# Side-chain replacements in a minibinder against a PRE_C2HC domain-containing protein

A tryptophan on a β-strand offers a broad aromatic surface at this site on the target, a PRE_C2HC domain-containing protein. Other aromatic residues lie nearby, bordered by charged side chains. The binder is a helical protein of 63 residues. All structures and outcomes here come from computational prediction, and none is a laboratory measurement.

Target sequence: MRLVKKARKSHPMFKLLPIRLRPGGVNLDQFLFESELSEAELEEYGFQFEDVSDEIGPARACLICADKNRYFILQLRPKMPEVRLHVWGVTTVDIAEQIDQFAAATGFKAEKISYRIDQRYVG

Starting binder: MTEVQKFLAFVDENIESFTADELEKYIEIAEIQLANVEDTTYKRRLQLTLKDLHRALKEARAQ

This is the structural model for those sequences.
Amino acid sequence: MRLVKKARKSHPMFKLLPIRLRPGGVNLDQFLFESELSEAELEEYGFQFEDVSDEIGPARACLICADKNRYFILQLRPKMPEVRLHVWGVTTVDIAEQIDQFAAATGFKAEKISYRIDQRYVG
Amino acid sequence: MTEVQKFLAFVDENIESFTADELEKYIEIAEIQLANVEDTTYKRRLQLTLKDLHRALKEARAQ
Repeated sequence: MRLVKKARKSHPMFKLLPIRLRPGGVNLDQFLFESELSEAELEEYGFQFEDVSDEIGPARACLICADKNRYFILQLRPKMPEVRLHVWGVTTVDIAEQIDQFAAATGFKAEKISYRIDQRYVG
Repeated sequence: MTEVQKFLAFVDENIESFTADELEKYIEIAEIQLANVEDTTYKRRLQLTLKDLHRALKEARAQ
């Protein structure tokens, strides 16, 4: 007989990493998807963003590592009244697979995805 | 200035005025450039521009 287990707080299936500690040889140049969220919705996932600068300019970014050393970079672009989230992965793994891995690791809700690069437009 | 940089600037300046037919054309051009670009900055910028073109096309088709 299986007893009903006590409810536990969810644990993220990913680690937050400082951007500067990204492993060498991991190039996160494949855009995966965009989502538009409120700040309250974004806060629920446990991402912690750093101020960074790249060739496009100042940005806020979050590096995560999911199971099996799967890395993603998240970037925030302001868009009133919400924030615009961009998620990047590697070029060497199928885009749909990476999006599924991201969602599994973070609990990200697929219905919040406004654009996937593998489905260029949605009729 | 490289051809990619000129294309990115052209799209940024004009995207709100493109027709659906123009958007379809520029999406194809962006895809060709993305397939051939090695520079990381332009690769990333092309992907973001491609996203913006697809969004604009979706909006143009919804009218």

The binder meets this tryptophan, target W88, with its third helix, which holds every replaced position below unless another helix is named. Each mutant is made from the incumbent, the best design so far, and compared with it. Mutants carry paired replacements, so the contribution of either one is an inference.

## The third helix along the target's strands

The first mutant combines R44E and R55Y, and predicted affinity falls sharply. In the incumbent, binder R44 lies against target W88 and hydrogen-bonds to the target's L28 backbone, while binder R55 forms salt bridges with target E34 and E36. The mutant cannot be placed reliably. Removing both positive charges from beside acidic target residues is a plausible cause.

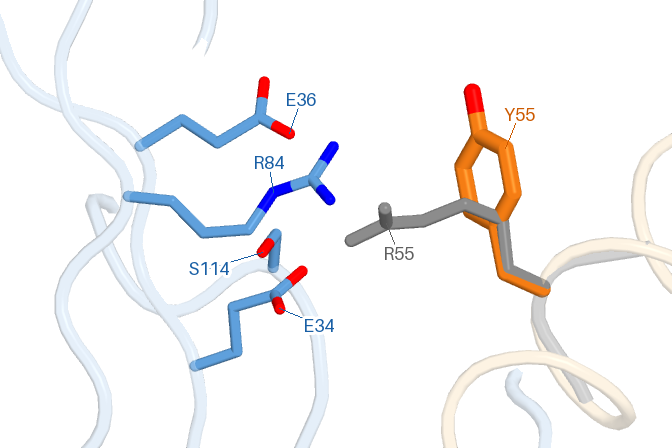
R55Y, laid onto the earlier design's pose near target E34, E36 and R84, with the old side chain gray, the new one orange and target residues blue. Each close-up shows one of several predicted models, with close polar atoms joined by dashes; the text counts only contacts that most of the models share.

With E31Y in the second helix and L48V, the modelled interaction is much weaker. Binder L48 rests on target F31, H86 and W88, whereas the shorter valine reaches only W88. Tyrosine at binder position 31 touches target R120 but gives up the glutamate's salt bridge to it. The pose shifts, and binder T41 loses its hydrogen bond to target E55. Valine probably underfills the aromatic patch.

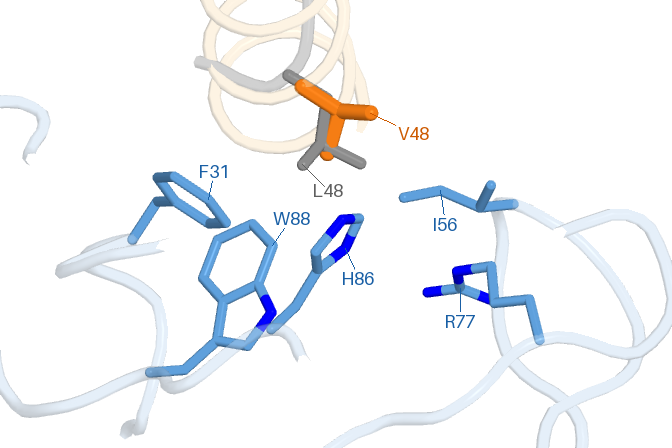
L48V among target F31, H86 and W88.

L48Y with L50Q also brings a large fall in predicted affinity. The tyrosine keeps target H86 and W88, adds I56 and M80, and hydrogen-bonds to R77, but leaves F31. Binder position 50 only grazes the target with either side chain. New salt bridges form elsewhere, yet binder Q47 loses target I117. Additional contacts apparently fail to compensate for a poorer fit around target F31.

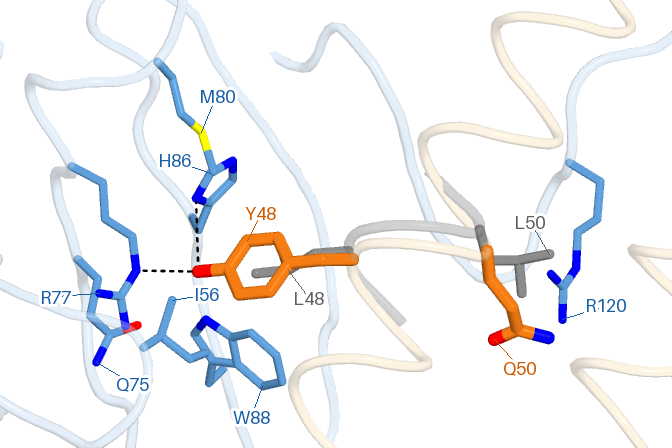
L48Y and L50Q, with target I56, R77, M80, H86 and W88.

The modelled interaction weakens greatly with Q47Y and L48I. Binder Q47 hydrogen-bonds to target Q30 and to the backbone of target D29 and F31. Tyrosine retains the packing against target F31 and I117 and adds W88, but makes none of those bonds. Since isoleucine keeps the same partners as leucine, losing the glutamine's amide is the likelier cause.

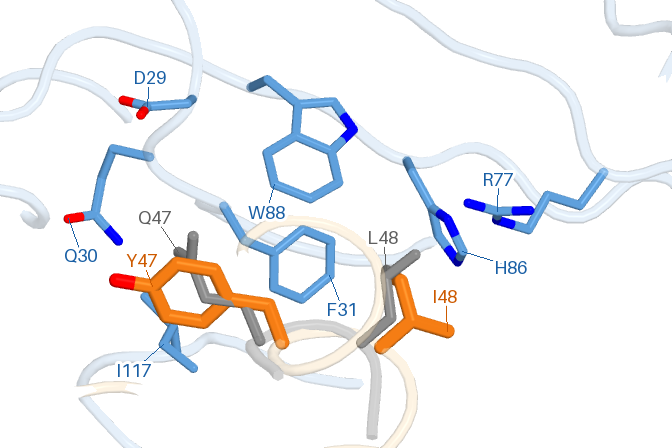
Q47Y and L48I beside target D29, Q30, F31 and W88.

For R44A with H54Q, predicted affinity drops steeply, and no dependable pose emerges. Alanine lacks the reach and hydrogen-bond donors that binder R44 brings to target W88 and L28. Glutamine removes the ring that binder H54 sets against target Y115, R120 and Y121. Either loss could matter.

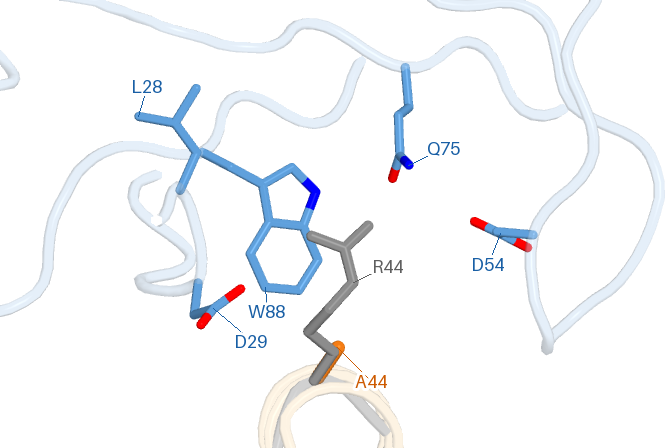
R44A, laid onto the earlier design's pose near target L28, D29 and W88.

Pairing R44Y with R61Y leaves the modelled interaction far weaker, again with an uncertain placement. Binder R61 has no stable target contact in the incumbent, so suspicion falls on position 44. An aromatic ring there seems a poor substitute for a flexible, positively charged chain.

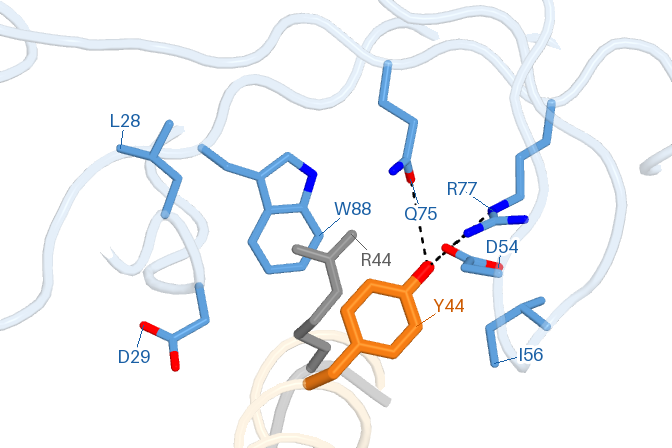
R44Y near target L28, D29 and W88.

## Contacts around target Y115 and D29

L50F and K51E together lower predicted affinity markedly. Binder L50 only brushes target Y115 and R120, but binder K51 lies against target F31 and Y115 and forms a salt bridge with E34. The mutant has no trustworthy pose to inspect. Repulsion between the new glutamate and target E34 is plausible, as is crowding by the phenylalanine.

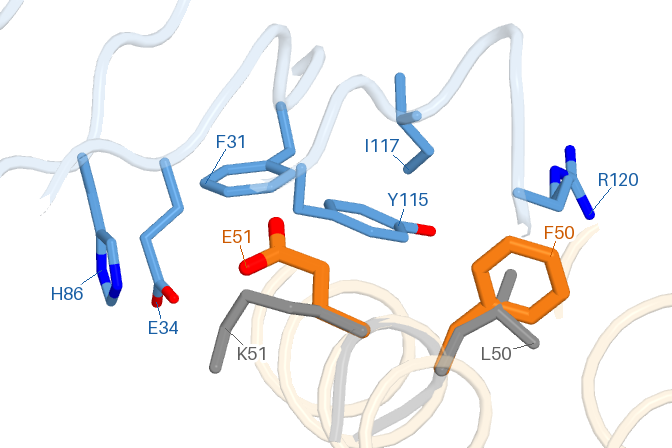
K51E and L50F, laid onto the earlier design's pose near target F31, E34 and Y115.

The modelled interaction gets weaker with L50V and K51R. Arginine preserves the lysine's packing and its salt bridge to target E34, and likewise sits near the positive charge of target R84. Valine loses a marginal contact with target R120, and the bond from binder T41 to target E55 disappears. These modest differences do not clearly explain the result.

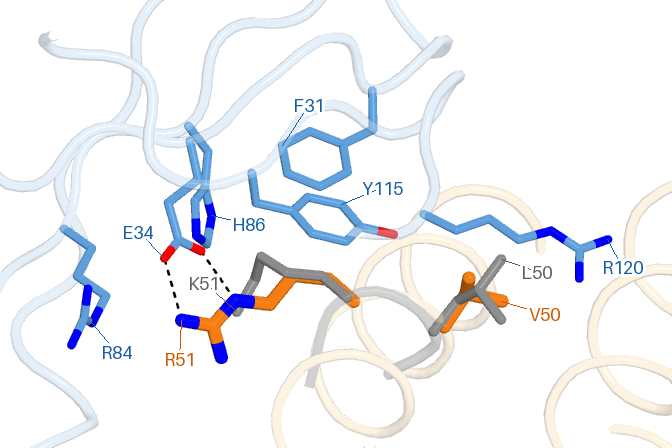
K51R and L50V, with target F31, E34, R84 and Y115.

With R44K and K51A, predicted affinity rises. Lysine at binder position 44 stays against target W88 and exchanges the L28 backbone bond for a salt bridge with target D29. Alanine still touches target F31 and Y115, giving up the E34 salt bridge but also removing a positive charge near R84. The new ion pair, the smaller side chain or both may outweigh that loss and a new proximity between the negative charges of binder D52 and target E34. This mutant becomes the incumbent, and both replacements carry forward.

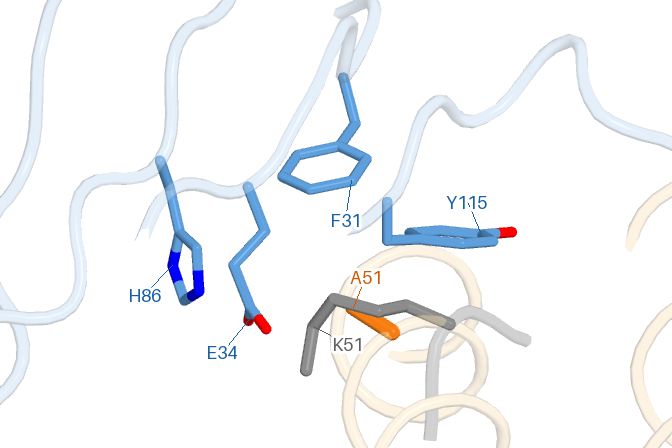
K51A beside target F31, E34 and Y115.

Predicted affinity falls for E24M, in the second helix, combined with K44Q. Glutamine still lies against target D29 and W88 but cannot form the salt bridge, and methionine loses the contact that binder E24 makes with target Y121. The result fits a preference for positive charge at position 44, although the Y121 loss may contribute.

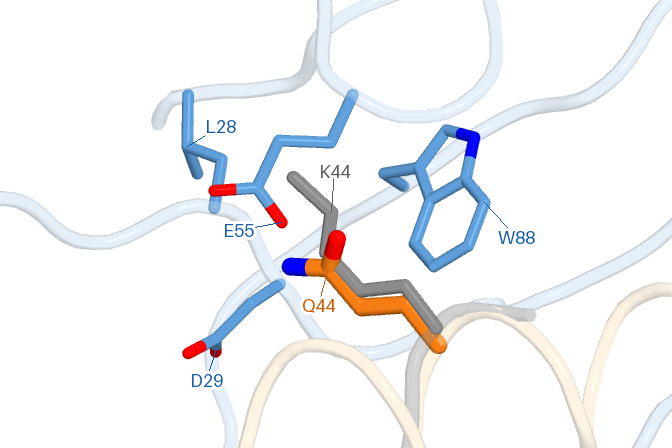
K44Q near target D29 and W88.

## The edges of the interface

E31N with L57W leaves the modelled interaction essentially unchanged. Asparagine drops the second helix's salt bridge to target R120, and tryptophan contacts target V122 where leucine contacted Y121. Binder K58 gains a hydrogen bond to the target's S114 backbone. The changes may be minor or may offset one another, and the incumbent stays.

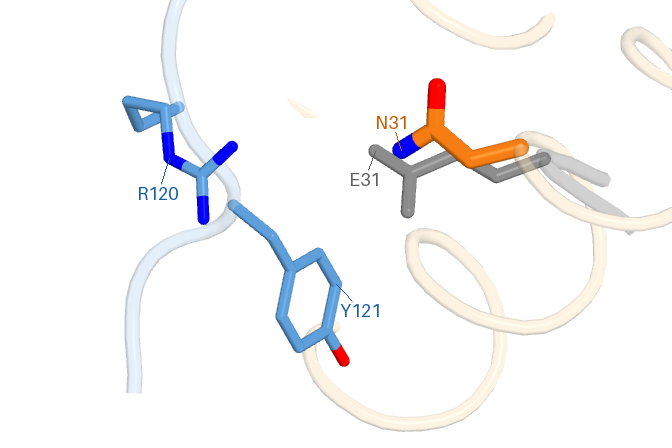
E31N near target R120 and Y121.

Predicted affinity holds about level with D12N, in the first helix, and Y42E. Neither position makes a persistent target contact before or after replacement, which probably explains why the charge changes matter so little. Neither is retained.

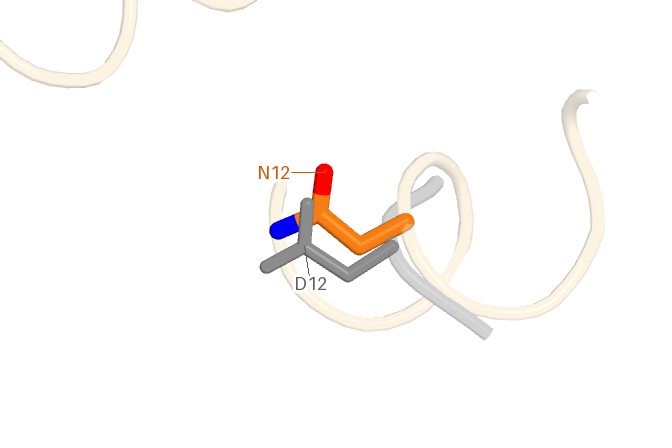
D12N, with no target residue close enough to be drawn.

Combining E31Q and L50S weakens the modelled interaction. Glutamine loses the salt bridge to target R120, and serine loses the leucine's light contact with target I117. Binder L48 also comes away from target F31. Because the E31N mutant gives up the same salt bridge with no net cost, the serine and the altered packing are the likelier causes.

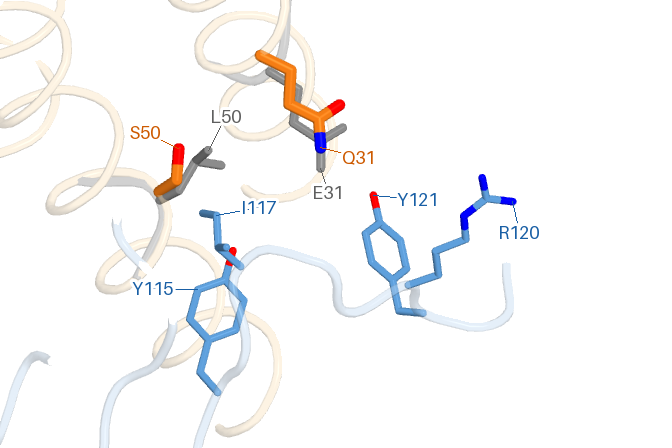
L50S and E31Q, with target Y115, I117, R120 and Y121.

## The target's D29 loop and neighbouring aromatic surface

A large fall in predicted affinity follows K44H with Q47W. Histidine keeps contact with target D29 and W88, but a backbone hydrogen bond to D29 takes the place of the salt bridge. Tryptophan covers target Q30, F31, W88 and I117 without the glutamine's hydrogen bonds. As with Q47Y, aromatic packing appears unable to substitute for those polar contacts.

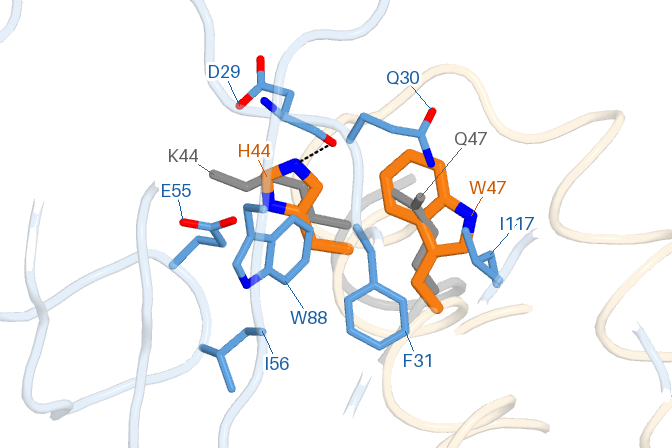
Q47W and K44H beside target D29, Q30, F31 and W88.

The modelled interaction gets stronger with E31T and K43F. Binder K43 has no lasting target contact, whereas phenylalanine settles against target D29 and T91. Threonine in the second helix gives up the salt bridge to target R120 and adds no steady contact. The ring's added packing is therefore the more plausible source of the gain. Both replacements enter the incumbent.

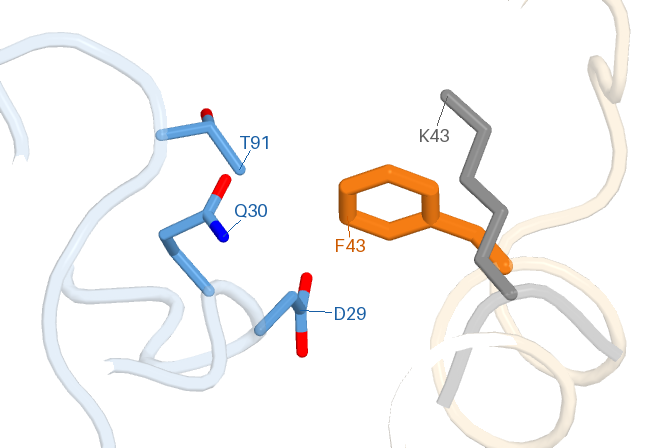
K43F near target D29, Q30 and T91.

A51M with H54F sharply reduces predicted affinity. Methionine keeps the alanine's contacts with target F31 and Y115 and extends to R116 and I117. Phenylalanine only skims target Y115, against which histidine sits firmly. Extra bulk at position 51 may disturb the seating of the helix, though the loss of histidine could equally be responsible.

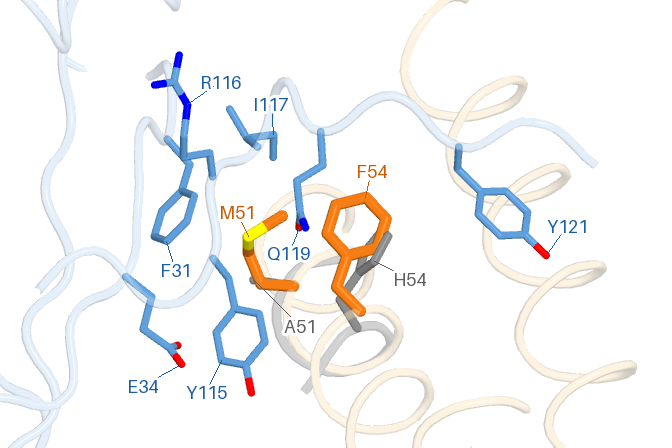
A51M and H54F, with target F31, Y115, R116 and I117.

With T40Y and K44N, the modelled interaction is far weaker. Binder position 40 makes only glancing contact with target D29 as either residue. Asparagine still touches target D29 and W88, but trades the D29 salt bridge for a hydrogen bond. A short, neutral side chain seems inadequate here.

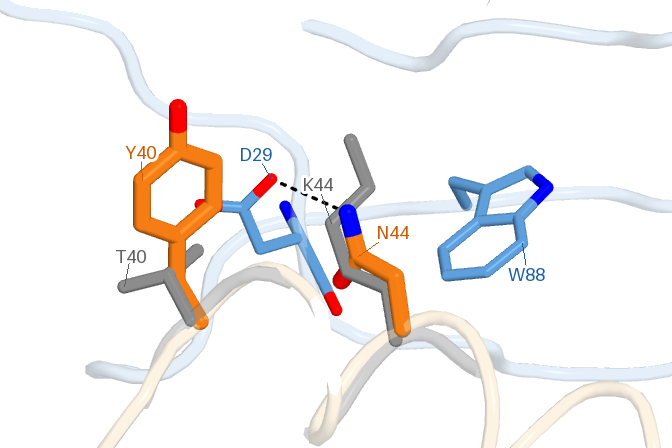
K44N and T40Y near target D29 and W88.

Predicted affinity falls steeply with L48A and L57G. Alanine leaves target F31 and W88 and touches I56 instead, while glycine all but loses the leucine's contact with target Y121 and may also loosen the helix. New contacts elsewhere, including a salt bridge from binder D52 to target R84, evidently do not make up for the lost hydrophobic packing.

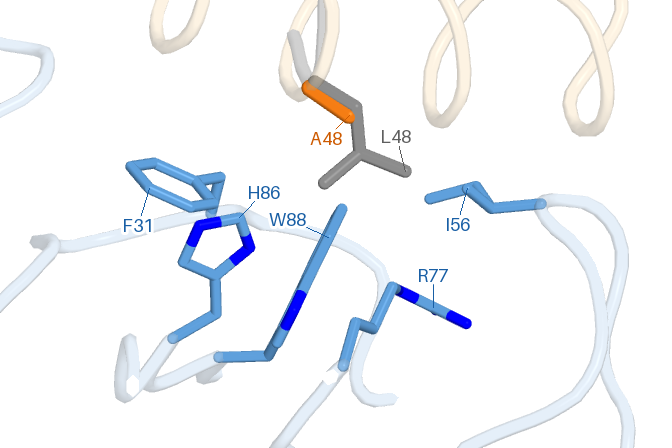
L48A among target F31, I56 and W88.

## What the target asks of a binder

The best design carries E31T, K43F, R44K and K51A. Its predicted affinity is far above that of the starting binder, and its interface is modelled with confidence.

Final binder: MTEVQKFLAFVDENIESFTADELEKYIEIATIQLANVEDTTYFKRLQLTLADLHRALKEARAQ

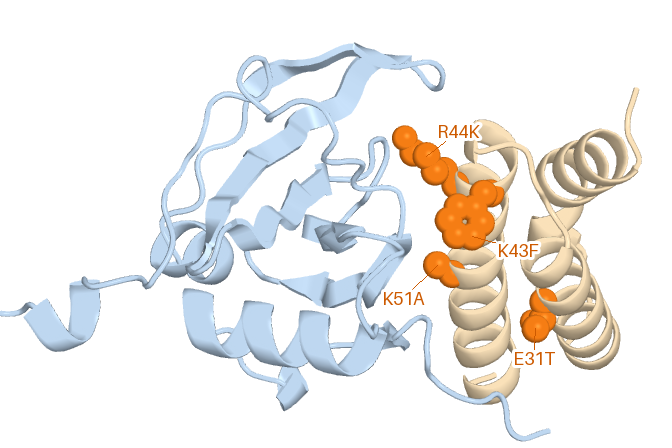
The final complex, with the target pale blue, the binder pale orange and side chains that differ from the start shown as orange spheres.

The predictions favor a helix anchored by binder positions 44, 47 and 48. Position 44 suits a long, positive side chain, with lysine pairing with target D29 while lying against W88. Position 47 suits glutamine, which hydrogen-bonds to the target's D29–F31 segment, and position 48 suits leucine against target F31 and W88. Phenylalanine at 43 adds packing on target D29 and T91, and a small alanine at 51 fits against F31 and Y115.

Further along the binder, the favored design keeps H54 on target Y115, R55 paired with target E34 and E36, and L57 on target Y121, which binder E24 and R61 also hydrogen-bond. The salt bridge from binder position 31 appears dispensable.

With the caveat that every replacement comes with a partner, the predictions argue against neutral or acidic residues at 44, aromatic rings at 47, smaller, β-branched or aromatic substitutes at 48, and acidic or bulky residues at 51.